User: What surface does this minibinder cover on its target, a bacterial phosphohistidine phosphatase?

Target: MKKLIFIRHGRAEDQVAGISDFERSLTVKGKVISREMACRFKEKENKHGLLFITSPAFRALETAYIFAGEFGIKPEEIQIDSNLYFRADIKHLITILNKTDKEIETIALFGHNPSITELPDRLCRDGCEFLTKTSIVCISFPVSKWSELKTDSGKQEYFLKPVKKNEQDLYT

Starting binder: MTKEEEVLKILESLKTLDKREYIRKFRELMKENFPEVFDAIFEMKKDATDESKKLYAKLIAEVIKGII

Modelled complex:
């Protein structure tokens, strides 16, 4: 069984003069929520056969580093894929899969909408819902090799969204 | 000392800067010292080599430690 996990980056700073979109870093709130989601991810996953691949953009890489910290995965162990920034599609994903060693059981991909939502939606047998910032979707495939993975064949194992406090918490 | 080591030392000395100034300085250091990496990773003008990705990963890890 192989798993693909799609993670949308956390909340990032607005673009300002002298800071390009590529260089937008996480906000303080984006870091806090990313740490919370990383803990929930750790409860679902383990380090065995786990590979992290991220967009090179600051906000995605920063999110990936927060998640990797829960497993003791070092920065040098995280792979960078520029197509995850704005051009990721099924063709690019297949290219990633064809290069991935068979002993890797799980790939966690850190990226951006729209592709970070579109990829799992295309892969899941029943589709997948929209990923909000810092959301996580895990899709499993009944294959022994990454080269056997096909669209519209995956099973959603879990979908985790950040939890916001709401006004109802104040009245109970 | 390698160029990588020199840049890492400079980044350590800059950690007291304002976050935006630190990020701007990092961009400048990459452009000046590693133009091949800068073109491939920051500007996406060409495919990044494995060596460029490893260098970027190491340097950006230091920058992320410095961002408040």
């Amino acid at each position: 069984m192989k798993k693909l996990i799609f993670i949308r980056h956390g909340r990032a700073e607005d673009q300002v003069a002298g800071i390009s979109d590529f260089e937008r870093s996480l906000t303080v709130k984006g870091k806090v929520i990313s740490r919370e989601m990383a803990c929930r991810f750790k409860e679902k996953e383990n380090k065995h056969g786990l590979l992290f691949i991220t967009s090179p953009a600051f906000r995605a890489l920063e999110t990936a580093y927060i998640f990797a910290g829960e497993f003791g995965i070092k920065p040098e162990e995280i792979q960078i894929d520029s197509n995850l920034y704005f051009r990721a599609d099924i063709k690019h994903l297949i290219t990633i899969l064809n290069k991935t060693d068979k002993e890797i059981e799980t790939i966690a991909l850190f990226g951006h909408n729209p592709s970070i939502t579109e990829l799992p939606d295309r892969l899941c047998r029943d589709g997948c819902e929209f990923l909000t910032k810092t959301s996580i979707v895990c899709i499993s495939f009944p294959v022994s090799k990454w080269s056997e993975l096909k669209t519209d064949s995956g099973k959603q194992e879990y979908f985790l969204k950040p939890v916001k406090k709401n006004e109802q918490d104040l009245y109970t | 000392m390698t160029k990588e080591e020199e840049v890492l030392k400079i980044l350590e000395s800059l950690k007291t800067l304002d976050k935006r100034e630190y990020i701007r300085k990092f961009r400048e250091l990459m452009k000046e010292n590693f133009p091949e990496v800068f073109d491939a990773i920051f500007e996406m003008k060409k495919d990044a080599t494995d060596e460029s990705k490893k260098l970027y990963a190491k340097l950006i890890a230091e920058v992320i430690k410095g961002i408040i």

Expert: It covers a largely hydrophobic patch formed by the target's Phe22, Phe58, Leu61, Tyr65 and Ile80, bordered by charged residues such as Glu13 and Glu23. The binder's second and fourth helices make most of the contacts. All structures and outcomes discussed here are computed, and none is measured.

User: What does Phe26His/Ile60Lys do to the binder?

Expert: It ranks far worse than the start, with no reliable pose. Both original side chains rest on the target's Phe58, and Ile60 also meets its Leu61. Polar replacements probably suit this greasy patch poorly.

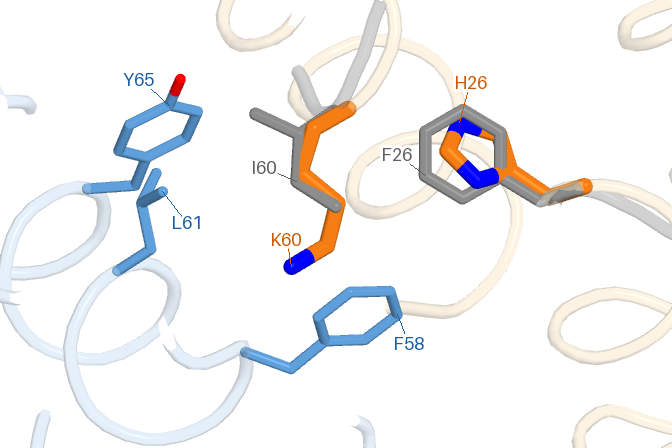
Phe26His/Ile60Lys laid onto the earlier pose near target Phe58, Leu61 and Tyr65, with old side chains gray, new ones orange and target residues blue. These views use one predicted model apiece and draw its polar contacts as dashes; the discussion ignores those that don't recur across predictions.

User: And Tyr56Asn/Ile60Phe?

Expert: This design comes out far behind in the prediction and has no dependable placement. Tyr56 lies against the target's Phe22, Pro56, Leu61 and Ile80 and hydrogen-bonds to that proline's backbone. Asparagine may be too short, or phenylalanine too bulky at position 60.

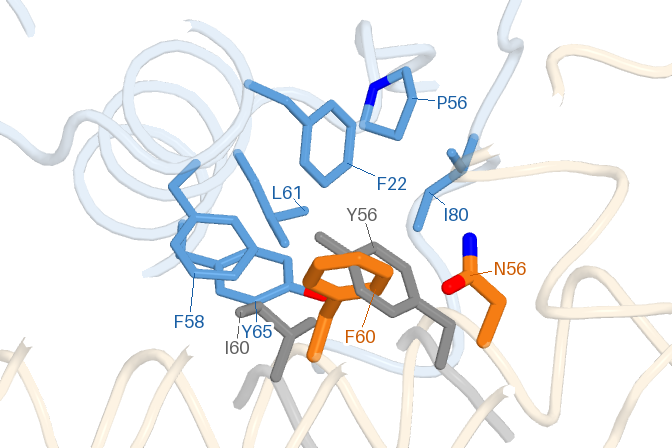
Ile60Phe/Tyr56Asn near target Phe22, Pro56, Phe58 and Leu61.

User: What about Lys19Glu?

Expert: The predicted effect is strongly negative, leaving the pose uncertain. Lys19 forms a salt bridge with the target's Glu13 and hydrogen-bonds to its Ser25 and Leu26 backbone. A glutamate would plausibly repel Glu13.

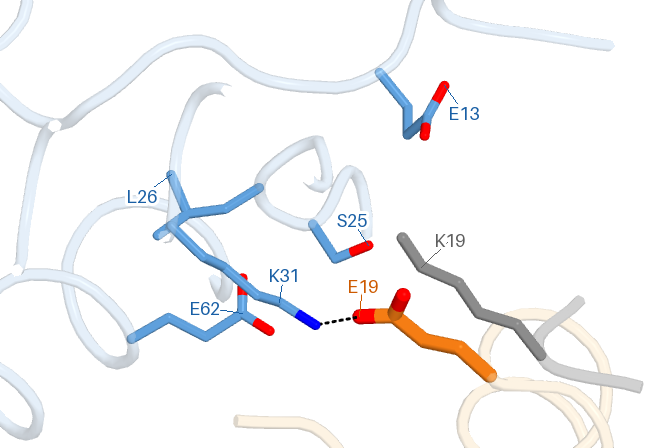
Lys19Glu near target Glu13, Ser25 and Leu26.

User: How does Asp47Glu fare?

Expert: It ranks better and becomes the running best. Neither side chain at this loop position touches the target steadily here, so the contacts don't explain the gain.

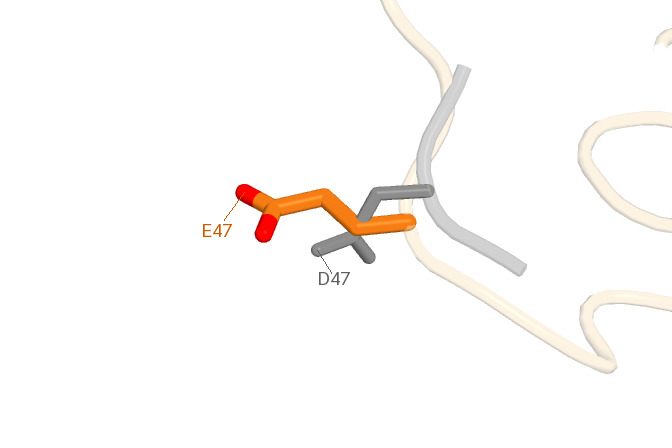
Asp47Glu, with no target residue close enough to draw.

User: What happens with Lys19Gln/Arg20Ile?

Expert: It ranks about level with the running best, which stays. Gln19 keeps the hydrogen bond to the target's Ser25 but loses the salt bridge. Ile20 touches the target's Ile19 but, unlike arginine, misses its Val16. The binder's tail gains contact with target Glu62. A neutral residue at position 19 thus seems tolerable, unlike an acidic one.

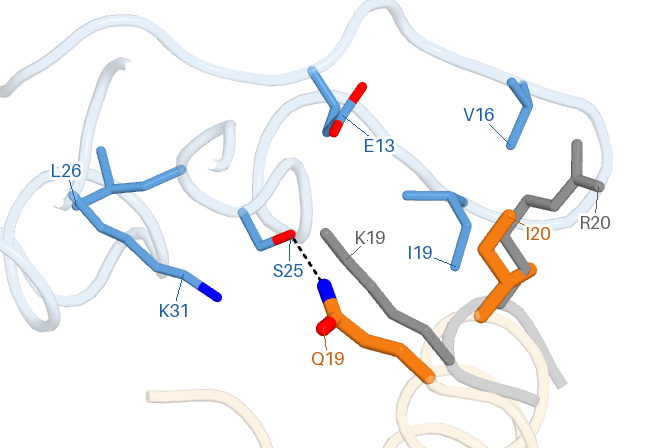
Lys19Gln/Arg20Ile near target Glu13, Val16, Ile19 and Ser25.

User: And Arg20Met?

Expert: It is predicted to bind much worse. Methionine meets the target's Val16 and Ile19 just as arginine does, and the binder's Ile64 loses touch with target Leu61. That hardly explains so large a drop, and lost charge alone fits poorly with the Ile20 design.

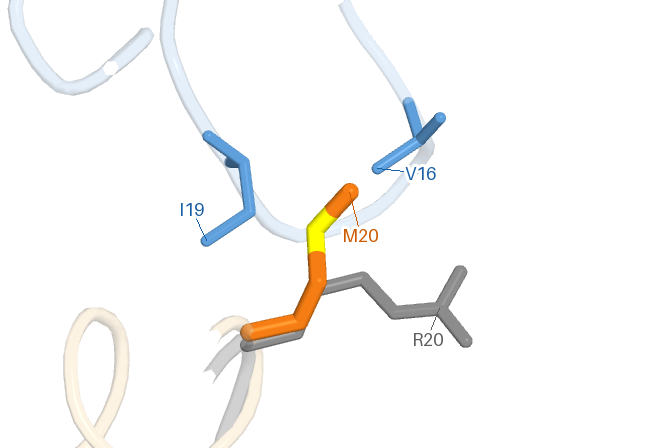
Arg20Met beside target Val16 and Ile19.

User: What does Ala61Arg do?

Expert: It is computed to be highly unfavorable, and no trustworthy pose emerges. Ala61 sits against the target's Tyr65 and Pro75, where a long, charged side chain probably lacks room.

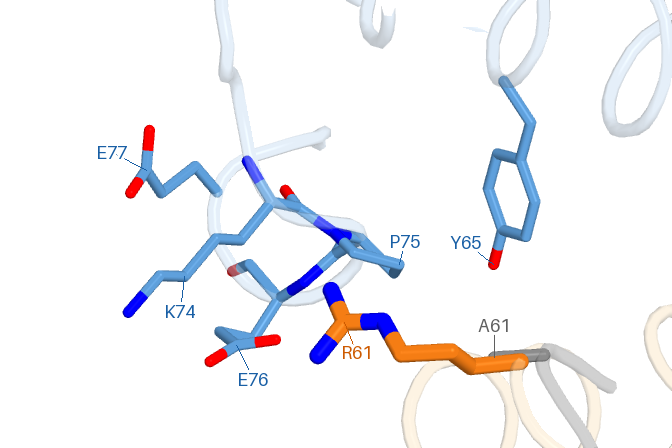
Ala61Arg laid onto the earlier pose near target Tyr65 and Pro75.

User: How about Met44Gly/Lys53Gln?

Expert: This pair comes out far ahead in the prediction and becomes the running best. Met44, in a loop, leans on the target's Ser82, Tyr85 and Phe86, whereas glycine only grazes Phe86. Position 53 trades its packing and backbone hydrogen bond at target Ile80 for a bond to the target's Ser82 backbone. The binder's Arg27, Ala57 and Val63 gain contacts while its Ala61 loses some. The binder may be settling differently, though neither substitution can be credited alone.

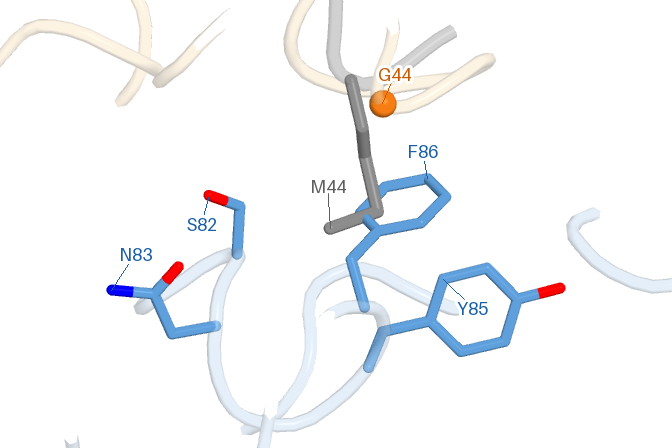
Met44Gly near target Ser82, Tyr85 and Phe86.

User: And Ile60Val/Lys65Leu?

Expert: The predicted effect is positive, making this the running best. Val60 keeps isoleucine's contacts with the target's Phe58 and Leu61. Lys65 only brushes the target's Pro75, while leucine packs against both that proline and target Tyr65, plausibly extending the hydrophobic interface.

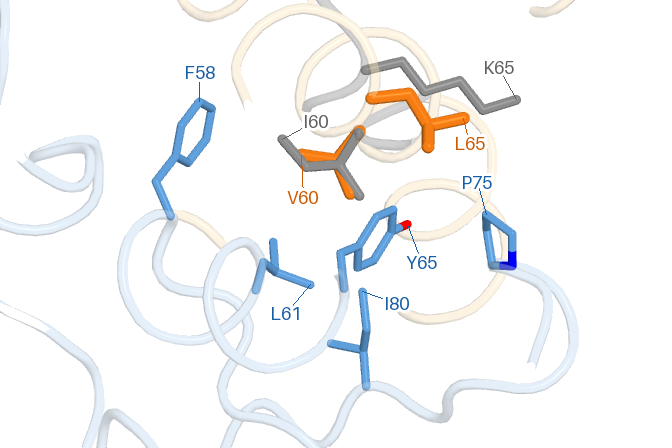
Ile60Val/Lys65Leu near target Phe58, Leu61, Tyr65 and Pro75.

User: What about Gln53Val/Val60Ile?

Expert: The prediction is essentially unchanged, so the running best stands. Val53 gives up the hydrogen bond to target Ser82 and rests on target Ile80, while Ile60 meets the same partners as valine. Unless the effects cancel, both positions have some latitude, which hints that Leu65 drove the previous gain.

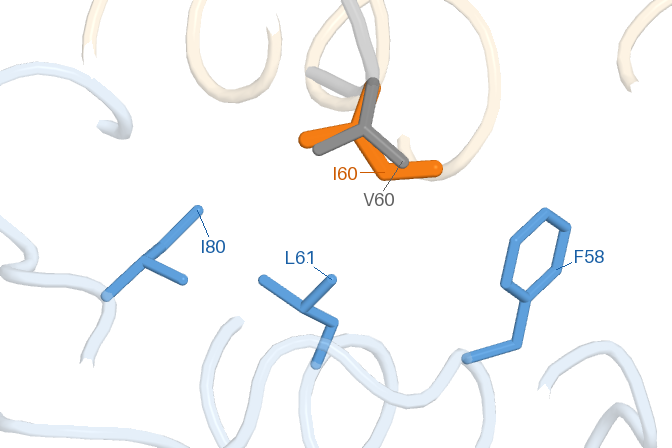
Val60Ile near target Phe58, Leu61 and Ile80.

User: How does Phe26Met fare?

Expert: It ranks far worse. Methionine still touches the target's Phe58, but the binder's Arg20 loses a salt bridge it has by now formed with target Glu13. A rigid aromatic ring may brace this helix better than a flexible chain.

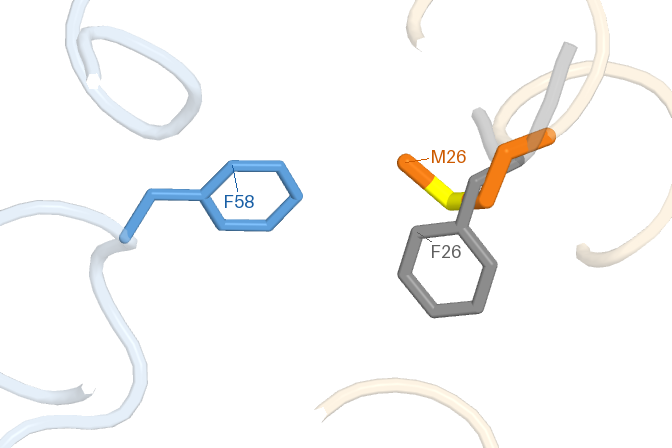
Phe26Met beside target Phe58.

User: And Phe42Asp/Ala48Glu?

Expert: The design falls far behind in the prediction, with no settled pose. Phe42, on the third helix, covers the target's Phe22 and Glu23, while Ala48 barely reaches its Ser82. Aspartate would replace hydrophobic packing with an acid beside an acid, a likely but unisolated cause.

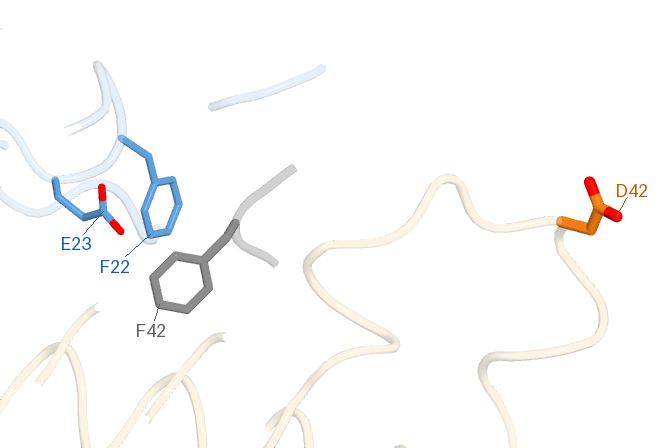
Phe42Asp laid onto the earlier pose near target Phe22 and Glu23.

User: What does Arg24Val do?

Expert: The predicted effect is neutral, and it isn't kept. Arg24 hydrogen-bonds to the target's Ala17 backbone and lies along its Gly18 and Ile19, which valine only skims. The binder's Lys19 and Arg20 also lose their salt bridges to target Glu13, while its Arg27 gains a backbone hydrogen bond, perhaps compensating.

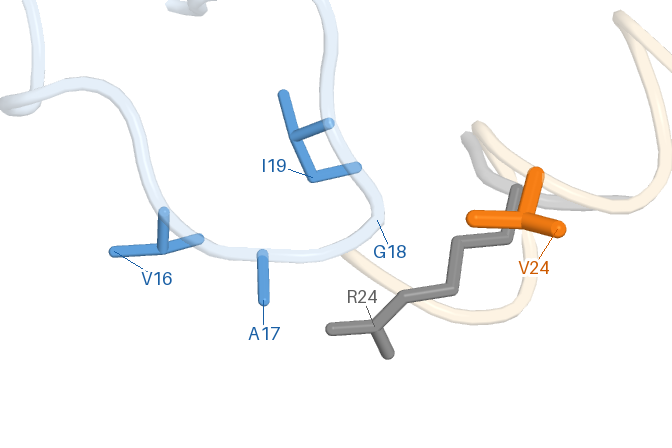
Arg24Val near target Ala17, Gly18 and Ile19.

User: How about Ala40Ile/Ile68Pro?

Expert: It is predicted to bind worse. Position 40 hardly touches the target either way. Ile68 packs against the target's Glu62 and Ile66 and makes a backbone hydrogen bond to its Arg35. Proline loses these and bonds instead to target Lys31, whose link to the binder's Ile67 disappears. A less well seated tail may be the cost.

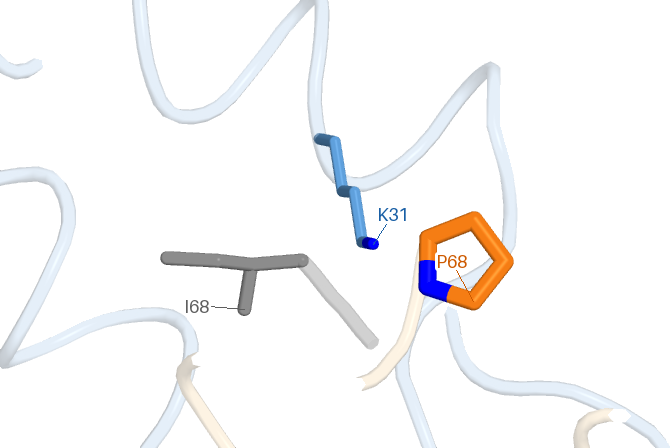
Ile68Pro near target Lys31, with the old binder laid onto the new pose.

User: And Arg24Lys?

Expert: It ranks about the same and isn't carried forward. Lysine keeps the packing on the target's Gly18 and Ile19 without the bond to its Ala17, so that bond again looks dispensable.

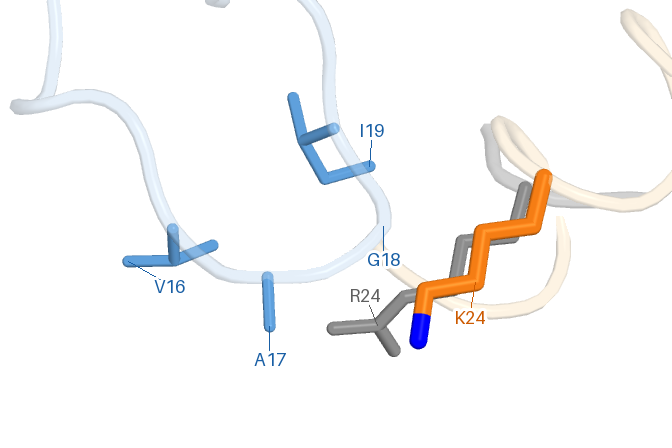
Arg24Lys near target Ala17, Gly18 and Ile19.

User: What happens with Arg27Asp/Tyr56Leu?

Expert: The pair is computed to be very unfavorable. Arg27 forms a salt bridge with the target's Glu23 and a hydrogen bond with its Ser20, whereas aspartate puts a like charge near Glu23. Leu56 retains only a faint touch on target Pro56 from tyrosine's broad contacts. Either change could be costly.

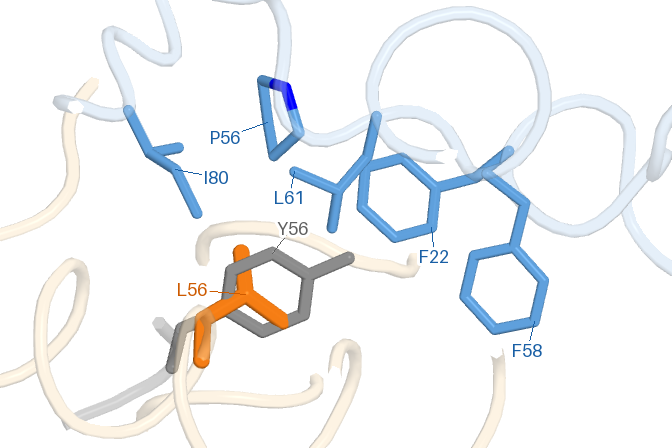
Tyr56Leu near target Phe22, Pro56, Leu61 and Ile80.

User: What about Ile23Thr/Ile64Leu?

Expert: It comes out behind in the prediction. Thr23 still meets the target's Ile19, Glu23 and Phe58, and Leu64 its Phe58, Leu61, Glu62 and Tyr65. However, the binder's Lys19 loses its salt bridge and hydrogen bonds, suggesting that altered packing shifts the second helix.

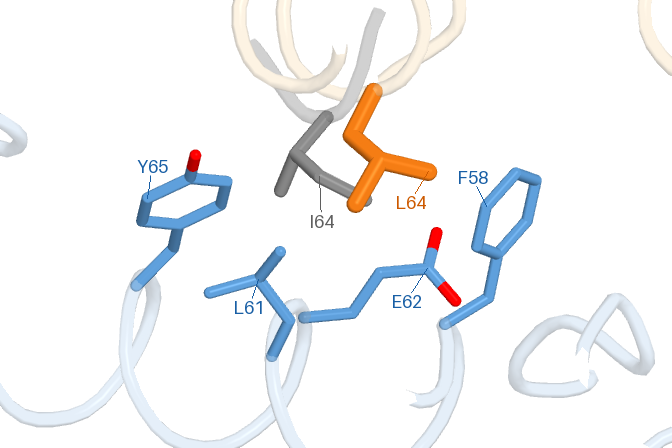
Ile64Leu near target Phe58, Leu61, Glu62 and Tyr65.

User: And Tyr56Leu/Ile67Gln?

Expert: It ranks far worse, with no credible pose. Besides removing the tyrosine, it puts a polar residue where Ile67 packs against the target's Phe58 and Glu62. Every design lacking Tyr56 is far behind in the prediction, though each carries another substitution.

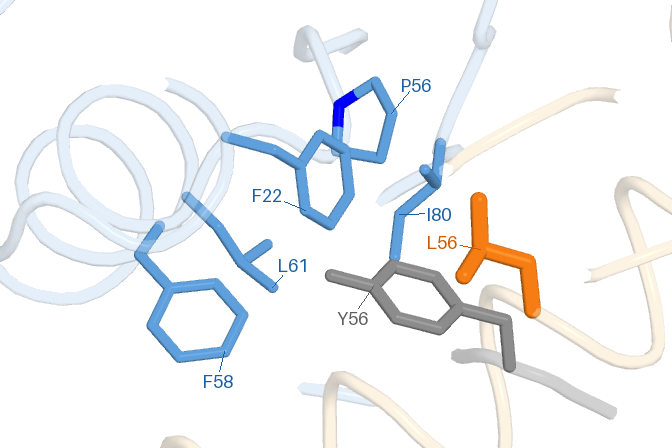
Tyr56Leu near target Phe22, Pro56, Leu61 and Ile80.

User: Which design is best overall?

Expert: The one carrying Met44Gly/Asp47Glu/Lys53Gln/Ile60Val/Lys65Leu, which is predicted to bind far better than the start. In its confidently modelled interface, Glu47 does reach the target, hydrogen-bonding to Asn83 and forming a salt bridge with Arg87.

Final binder: MTKEEEVLKILESLKTLDKREYIRKFRELMKENFPEVFDAIFEGKKEATDESQKLYAKLVAEVILGII

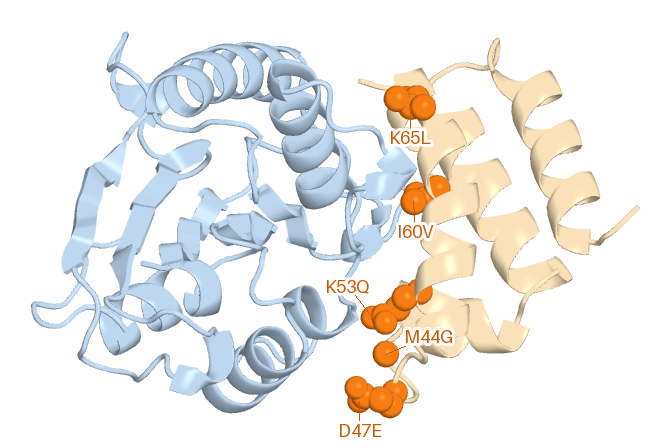
The final complex, with the target pale blue, the binder pale orange and side chains that differ from the start as orange spheres.

User: What does this target want from a binder?

Expert: The predictions favor hydrophobic cover for the target's Phe22, Phe58, Leu61 and Tyr65. On the binder, that means phenylalanine at 26, valine or isoleucine at 60, and small alanine at 61. Evidence from paired substitutions also supports Tyr56, Phe42, Leu65 and isoleucines at 23, 64, 67 and 68.

Around the rim, the predictions favor lysine or glutamine at binder position 19 and arginine at 27, facing the target's Glu13 and Glu23, along with Glu47 and the Gly44/Gln53 combination. Position 24 accepts varied side chains. They disfavor acid at 19 and probably at 27 and 42, methionine at 20 or 26, arginine at 61, and polar residues over the hydrophobic patch.